The target is nicotinamide-nucleotide amidohydrolase PncC from the Terrabacteria group.

Target sequence: MIIQSLINTLIEKNLTIGSIESFTGGLFGSTLVNYPGVSATYKGTIVAYANDVKQRLLNVKREDIKKFSAVSSVVALELARHGQKALDVDFCIAFTGNAGPTATVSTGEVGDVYIALAYGKDEIVEHFKFKGDRQKVRNDAVAAAISIIARVLKNYE

Starting minibinder sequence: GRYRELGKQMIKLAKKALELAPKMTPEELHEFDREMDELRIILSKFGEYPGATDEEFVRAFSKLSKKEQEEIEKKMKENFKKLEKFEQ

Backbone model:
């Protein structure tokens, strides 16, 4: 019902939404499509799992990946902004992070997640450190994204 | 009538839960949404999910048994009470 209410609010406000996903593998989009009427607001998801796919499809700067890592606020915001344009949506939620089980200097620590929302001409990004296995990290990221969208919608005209 | 008021309360509950979602942990959000999905499943026995209109809610509620209506009313009251802890 929370997710259905989020979908209904987007529809009421005549807003469209899409997502750019990495470690979540399409779980955000898959969650939304469980709800009837979602096609009125949800346009689609691009799963840009590999760094070269982020660069090629979402025009993420190679230098930003090298300097900040793909698991960063900088890359999350690029994914959200460029995804907003690529999908032609009002709201674009983007995920990058490390669901584990291993970490490298280039992937950040296990459980590090950045979620960015591009909405209208504005943007926000938040960092989370989630506990648990890969599935729990992916599930918790989807819940956090719903909360971010809900917060923005409360004050969105 | 009674069914129209129940439909309005259901919409109010869902909108309030969405407003308070940013104050929930991921586990709290998943748990609350799962409990609300149980209410949706009960309603769906008599058609598609009611959607956004009061008239659709009234129609769906009118098809429920007395026992199912009492269960929905109880769960709505419990869920309104659960939301109170997030208002602080």
């Amino acid at each position: 019902m929370i997710i259905q209410s989020l979908i209904n609010t987007l529809i009421e406000k005549n807003l469209t939404i899409g997502s750019i996903e990495s470690f979540t593998g399409g779980l955000f989009g898959s969650t939304l499509v469980n709800y009837p009427g979602v096609s009125a607001t949800y346009k689609g998801t691009i799963v840009a799992y590999a760094n070269d796919v982020k660069q090629r499809l979402l025009n993420v700067k190679r230098e930003d990946i090298k300097k900040f890592s793909a698991v960063s606020s900088v890359v999350a915001l690029e994914l959200a902004r460029h995804g907003q344009k690529a999908l032609d949506v009002d709201f674009c939620i983007a995920f990058t992070g490390n669901a584990g089980p291993t970490a490298t200097v280039s992937t950040g620590e296990v459980g590090d997640v950045y979620i960015a929302l591009a909405y209208g001409k504005d943007e926000i990004v938040e960092h989370f450190k989630f506990k648990g296995d890969r599935q729990k990290v992916r599930n918790d990221a989807v819940a956090a994204a719903i909360s971010i969208i809900a917060r923005v919608l409360k004050n969105y005209e | 009538g009674r069914y129209r008021e129940l439909g309005k309360q259901m919409i109010k509950l869902a909108k309030k839960a969405l407003e308070l979602a940013p104050k929930m942990t991921p586990e709290e959000l998943h748990e609350f949404d799962r409990e609300m999905d149980e209410l949706r499943i009960i309603l769906s026995k008599f058609g598609e999910y009611p959607g956004a209109t009061d008239e659709e809610f009234v129609r769906a509620f009118s098809k429920l048994s007395k026992k199912e209506q009492e269960e929905i009313e109880k769960k709505m009251k419990e869920n309104f009470k659960k939301l109170e802890k997030f208002e602080q």

The structures, and the effect of each substitution, are computed predictions rather than measurements.

## Candidate 1: leucine at 21

If you put leucine in place of Ala21 in this binder, predicted binding to the target goes down. Ala21 sits in the binder's first helix, where its backbone hydrogen bonds to target Ser147. With leucine there is no reliable bound arrangement, possibly because the larger side chain has no room. The starting design remains the template, meaning the best design so far, on which each candidate is built and against which it is judged.

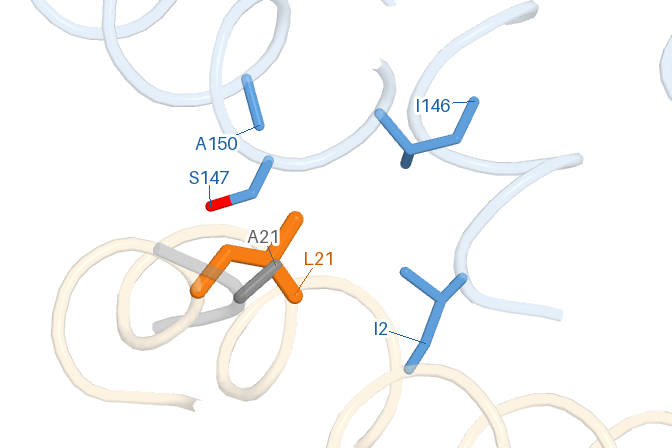
Leucine (orange) in place of binder Ala21 (gray), with target Ile2, Ile146, Ser147 and Ala150 in blue. Dashes in these pictures mark polar contacts in a single prediction; the text follows the consensus of the predictions, so the two can differ.

## Candidate 2: phenylalanine at 21

With phenylalanine in place of Ala21, the binder's predicted affinity decreases relative to the template. The complex becomes too uncertain to tell whether the backbone bond to target Ser147 survives. A rigid ring is probably hard to fit where the backbone comes so close to the target.

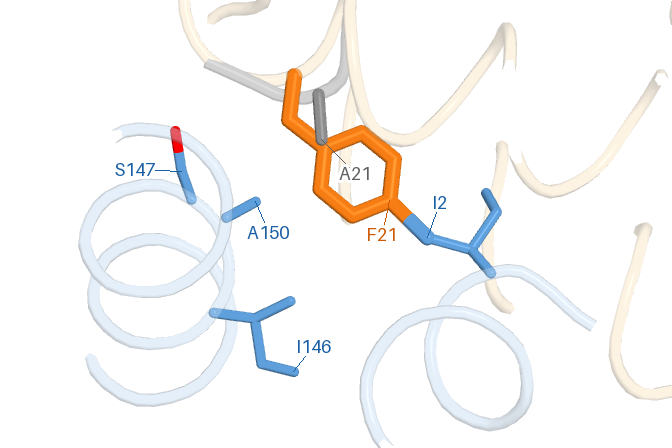
Phenylalanine in place of binder Ala21, with target Ile2, Ile146, Ser147 and Ala150.

## Candidate 3: asparagine at 33

Should you adopt asparagine in place of Asp33, the target is expected to be held more tightly. From the binder's second helix, aspartate already hydrogen bonds to the backbone of target Met1, Ile2 and Ile3 and to target Tyr35, while resting against Ile3. Asparagine keeps all of this, adding packing against Ile2 and a bond between its own backbone and that of Met1. Binder Asp37 also settles against target Tyr35.

A likely reason is that a neutral amide costs less to bury beside hydrophobic residues than a carboxylate of similar size. This becomes the template.

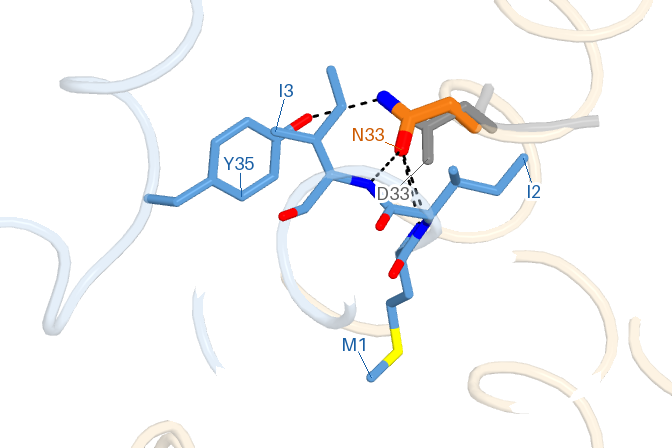
Asparagine in place of binder Asp33, with target Met1, Ile2, Ile3 and Tyr35.

## Candidate 4: aspartate at 27

Put aspartate in place of Glu27, in the binder's second helix, and modelled binding goes up. Both acids form a salt bridge with target Lys136, and the shorter one also lies near target Asp140, normally an unfavorable pairing. The contacts don't explain the gain. Asp27 joins Asn33 in the template.

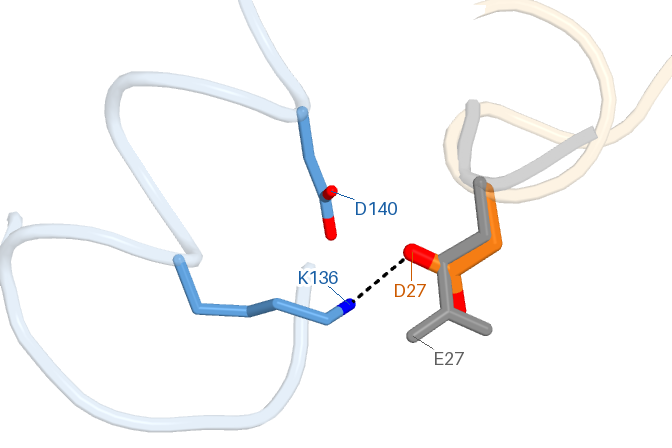
Aspartate in place of binder Glu27, with target Lys136 and Asp140.

## Candidate 5: glycine at 24

Computed affinity with glycine in place of Met24 falls far below the template's. The methionine reaches from a binder loop to lie against target Ile2, whereas the glycine variant has no dependable placement on the target. Removing a hydrophobic contact and loosening the link between two helices could both contribute.

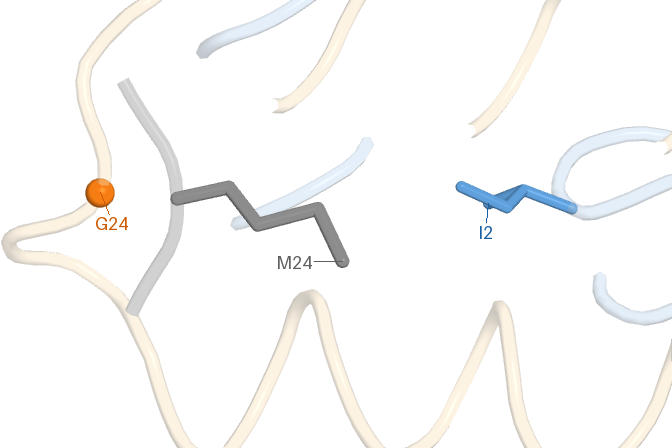
Glycine in place of binder Met24, laid onto the template's pose, with target Ile2.

## Candidate 6: glycine at 21

Should glycine go in place of binder Ala21, the predicted hold on the target is much weaker. The backbone bond to target Ser147 persists, but binder Met24 loses contact with target Ile2. Since larger residues also fare worse here, alanine seems a useful compromise: small enough to fit, yet better than glycine at stabilizing a helix.

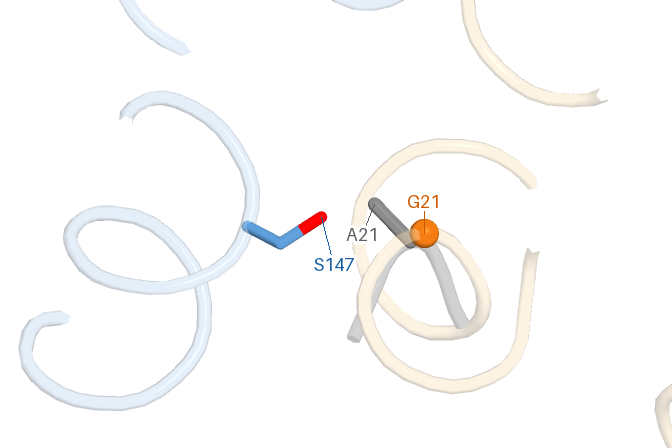
Glycine in place of binder Ala21, with target Ser147.

## Candidate 7: glutamate at 22

If you use glutamate in place of Pro22, in the binder's first helix, predicted binding drops. Proline rests against target Ala150 and Arg151. Glutamate keeps only the Arg151 contact and forms a salt bridge with target Lys154, while binder Glu19 loses its own bridge to that lysine. The design apparently trades one ion pair for another and gives up packing along the way.

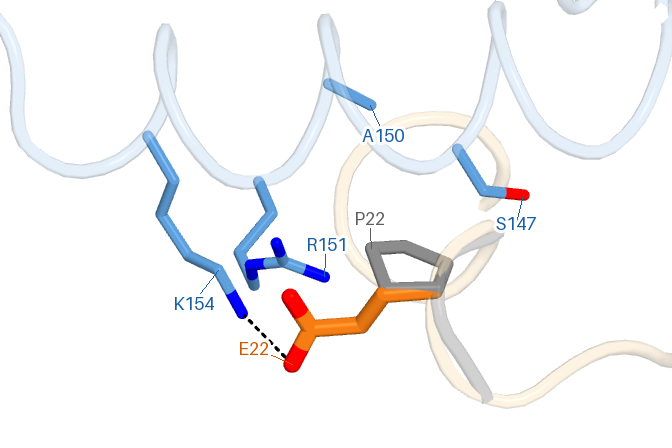
Glutamate in place of binder Pro22, with target Ser147, Ala150, Arg151 and Lys154.

## Candidate 8: arginine at 30

Predicted affinity is roughly maintained with arginine in place of His30, in the binder's second helix. Both residues touch target Asn139 and hydrogen bond to its backbone. Arginine exchanges histidine's contact with target Ala143 for packing and a salt bridge with target Asp140, but also approaches the positive charge of target Lys136. These effects may cancel, and the template keeps histidine.

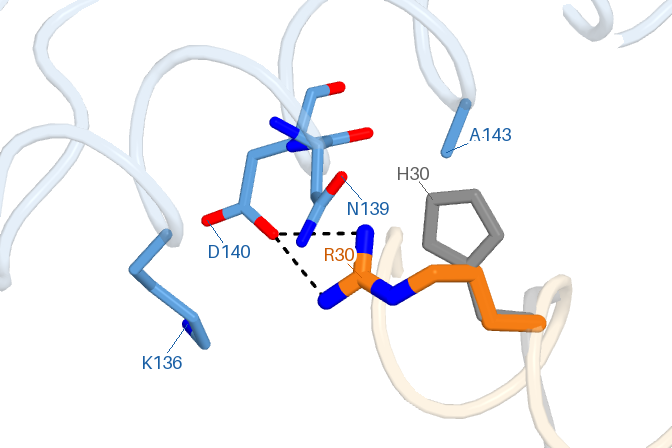
Arginine in place of binder His30, with target Lys136, Asn139, Asp140 and Ala143.

## Candidate 9: phenylalanine at 49

Should you choose phenylalanine in place of Tyr49, the target is expected to be held about as tightly. Either ring in this binder loop leans on target Pro36, which suggests that the tyrosine hydroxyl adds little. The substitution is not carried forward.

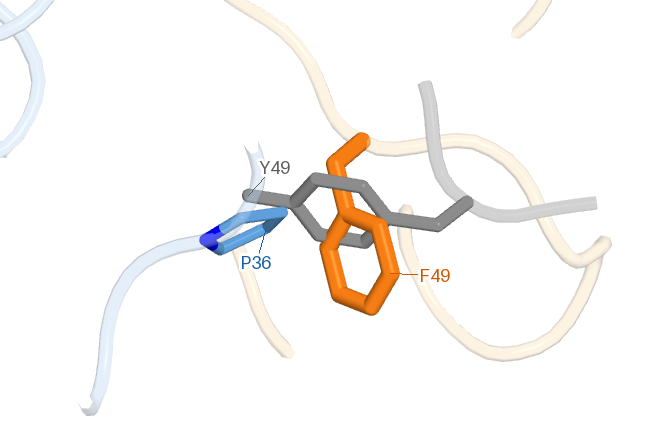
Phenylalanine in place of binder Tyr49, with target Pro36 and the old binder laid onto the new pose.

## Candidate 10: leucine at 21, revisited

If you put leucine in place of Ala21 now that the binder carries Asp27 and Asn33, predicted binding goes down sharply. Alanine's backbone bond to target Ser147 again gives way to an uncertain complex. The substitutions in the second helix do not appear to make room for bulk here.

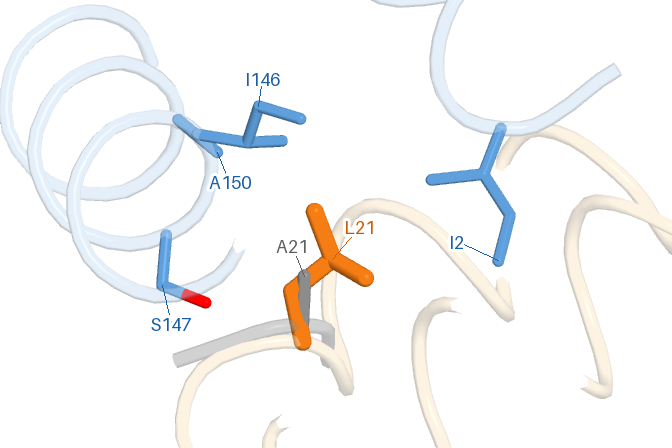
Leucine in place of binder Ala21, with target Ile2, Ile146, Ser147 and Ala150.

## Candidate 11: glutamine at 29

Against the template, modelled affinity decreases with glutamine in place of Leu29. This leucine in the binder's second helix nestles against target Ala143 and Ile146. Glutamine retains both contacts and adds hydrogen bonds to the Ala143 backbone and target Ser147.

Nearby, binder His30 gains a hydrogen bond to target Asp140 but loses its bond to target Asn139 and its packing with Ala143. Binder Glu19 also stops packing against target Lys154. The extra hydrogen bonds probably cannot repay the cost of burying a polar group in a hydrophobic spot and disturbing its neighbors.

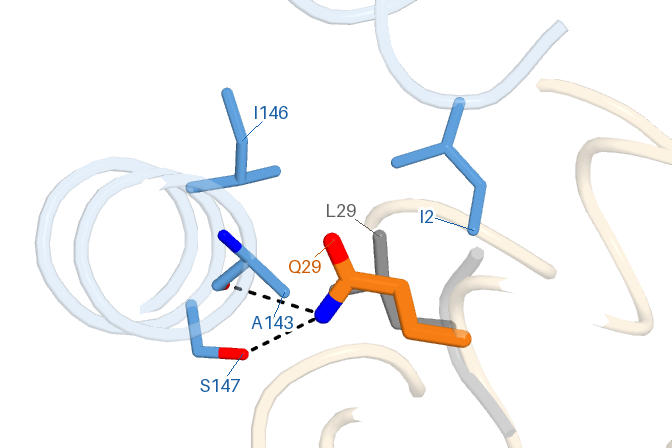
Glutamine in place of binder Leu29, with target Ile2, Ala143, Ile146 and Ser147.

## Candidate 12: tyrosine at 33

Should tyrosine be adopted in place of binder Asn33, the target is predicted to be held far more weakly. Asparagine bonds to the backbone of the target's first three residues and to target Tyr35, while the tyrosine variant finds no convincing binding mode. A bulky ring presumably cannot reproduce that compact network.

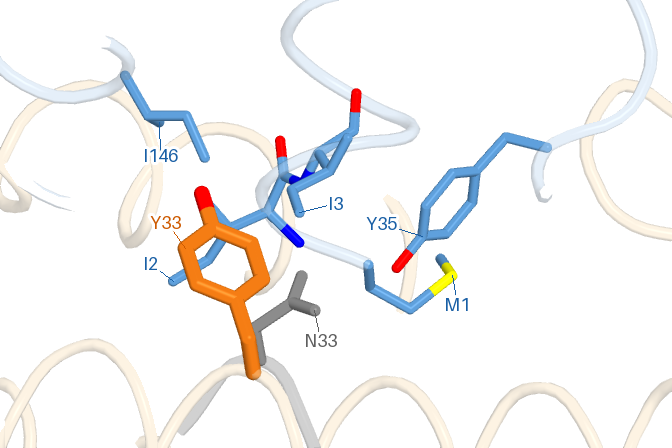
Tyrosine in place of binder Asn33, laid onto the template's pose, with target Met1, Ile2, Ile3, Tyr35 and Ile146.

## Candidate 13: arginine at 27

Put arginine in place of binder Asp27 and computed binding falls steeply. The salt bridge with target Lys136 becomes a meeting of like charges, although arginine pairs with target Asp140 and hydrogen bonds to the backbone of target Lys131.

The effects spread. Binder Leu18 gains contact with target Ile2, and binder Pro26 with target Phe130 and Ala144, but binder Glu19 leaves target Lys154 and binder Pro22 leaves target Ala150. Reversing the charge may pull the binder into a poorer seating.

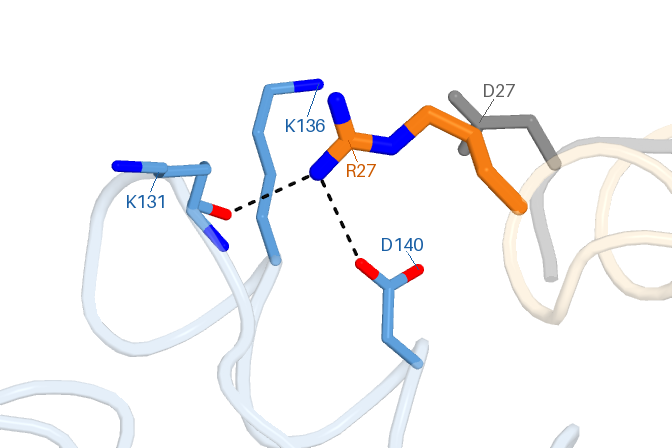
Arginine in place of binder Asp27, with target Lys131, Lys136 and Asp140.

## Candidate 14: asparagine at 22

The binder's expected affinity decreases with asparagine in place of Pro22. Asparagine still touches target Arg151 but no longer target Ala150, and binder Glu19 loses both its packing and its salt bridge with target Lys154. That bridge thus disappears even without a competing acid at position 22.

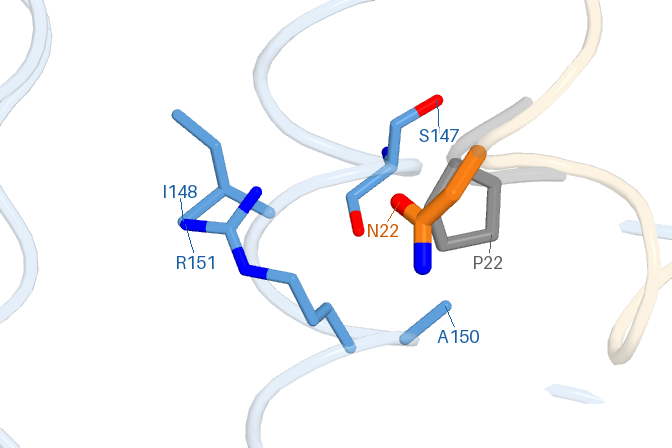
Asparagine in place of binder Pro22, with target Ser147, Ile148, Ala150 and Arg151.

## Candidate 15: alanine at 22

Should you take alanine in place of binder Pro22, the modelled grip on the target weakens. Proline's packing against target Ala150 and Arg151 gives way to glancing contact with target Ser147 and Arg151, and binder Glu19 again parts from target Lys154. Taken together, the replacements suggest that the proline ring both fills space and sets the local geometry that positions Glu19.

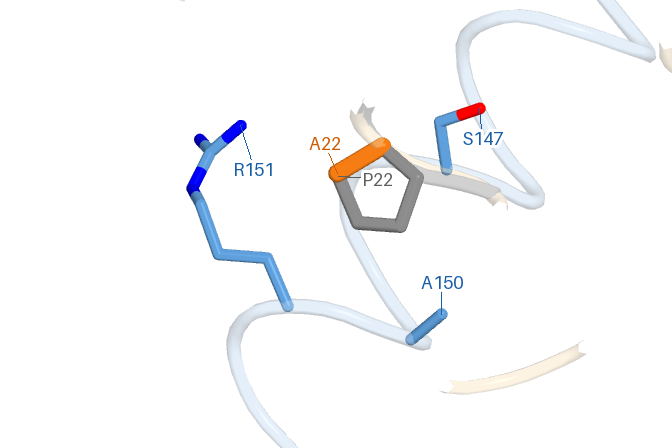
Alanine in place of binder Pro22, with target Ser147, Ala150 and Arg151.

## Candidate 16: tryptophan at 37

If you install tryptophan in place of Asp37, in the binder's second helix, predicted binding goes down a long way. Aspartate hydrogen bonds to the backbone of target Met1 and to target Tyr35, and also lies against that tyrosine. Tryptophan keeps only the packing, and binder Phe57 loses contact with target Met1. Aromatic surface seems a poor substitute for these polar bonds.

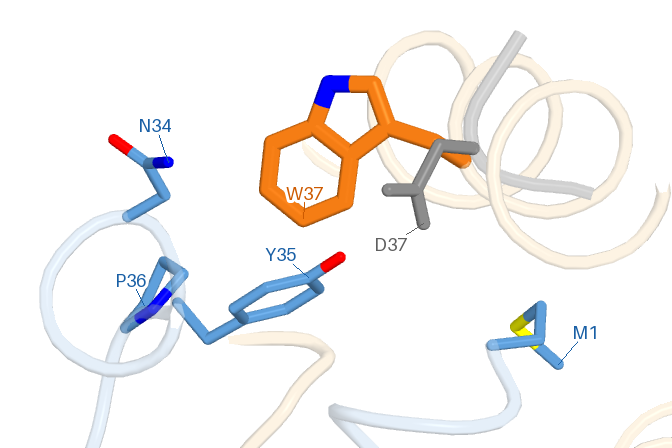
Tryptophan in place of binder Asp37, with target Met1, Asn34, Tyr35 and Pro36.

## Candidate 17: threonine at 50

Predicted affinity with threonine in place of Pro50 increases greatly over the template. The proline, in a binder loop, makes no consistent contact with the target. Threonine sits against target Pro36 and forms a backbone hydrogen bond to target Asn8. Binder Glu48 now meets target Pro36 too, and binder Lys15 gains a salt bridge with target Glu12, while binder Ala14 and Phe57 lose contact with target Met1.

Replacing proline frees the backbone and restores its amide hydrogen, which may let the loop settle onto the target. The gain could therefore owe as much to losing proline as to adding threonine. This becomes the template.

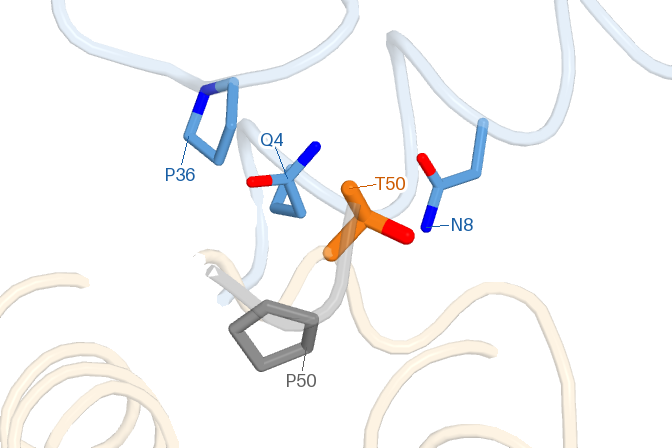
Threonine in place of binder Pro50, with target Gln4, Asn8 and Pro36 and the old binder laid onto the new pose.

## Candidate 18: arginine at 30, revisited

Should arginine go in place of His30 in this template, the target is expected to be held about equally tightly. As before, the bond to the backbone of target Asn139 stays, packing moves from target Ala143 to Asn139 and Asp140, and a salt bridge with Asp140 comes with proximity to target Lys136. Binder Pro22 also loses contact with target Ser147. The trade again looks even, so histidine stays.

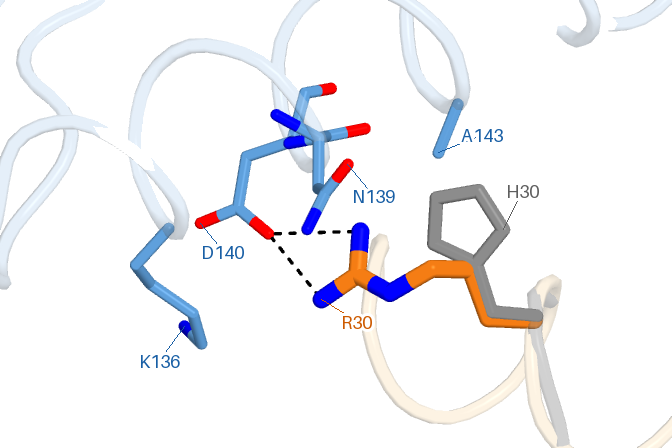
Arginine in place of binder His30, with target Lys136, Asn139, Asp140 and Ala143.

## What the predictions favor

The best design overall is candidate 17, which carries Asp27, Asn33 and Thr50 and is predicted to bind far better than the start, with a confidently modelled interface.

Final sequence: GRYRELGKQMIKLAKKALELAPKMTPDELHEFNREMDELRIILSKFGEYTGATDEEFVRAFSKLSKKEQEEIEKKMKENFKKLEKFEQ

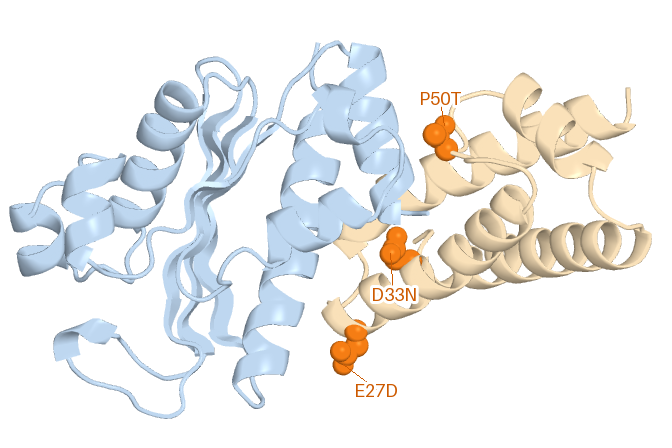
The whole final complex, with the target in pale blue, the binder in pale orange and the side chains that differ from the start as orange spheres.

The predictions favor a binder that surrounds the target's N-terminus. Binder Met10 and Met36 cover target Met1, while binder Ala17, Met24 and Phe32 cover target Ile2. Short polar side chains supply the hydrogen bonds to that stretch of backbone and to target Tyr35, with asparagine preferred at binder position 33 and aspartate at 37.

Along the target helix bearing Ala143 and Ala150, they favor a close nonpolar fit from binder Ala21, Pro22 and Leu29. Around it, binder Asp27 pairs with target Lys136, binder Glu19 with target Lys154, and binder Lys15 with target Glu12. In the binder loop, threonine at 50 is strongly preferred to proline and reaches target Asn8 and Pro36. There is some latitude at binder position 30, which accepts histidine or arginine, and at 49, where tyrosine and phenylalanine are comparable alongside Pro50.

In the binder, the predictions argue against bulk at 21, large aromatics at 33 or 37, glycine at 21 or 24, arginine at 27, glutamine at 29 and replacing Pro22. Several of those substitutions add a hydrogen bond or salt bridge and still lower predicted binding, so weigh each new contact against what it displaces.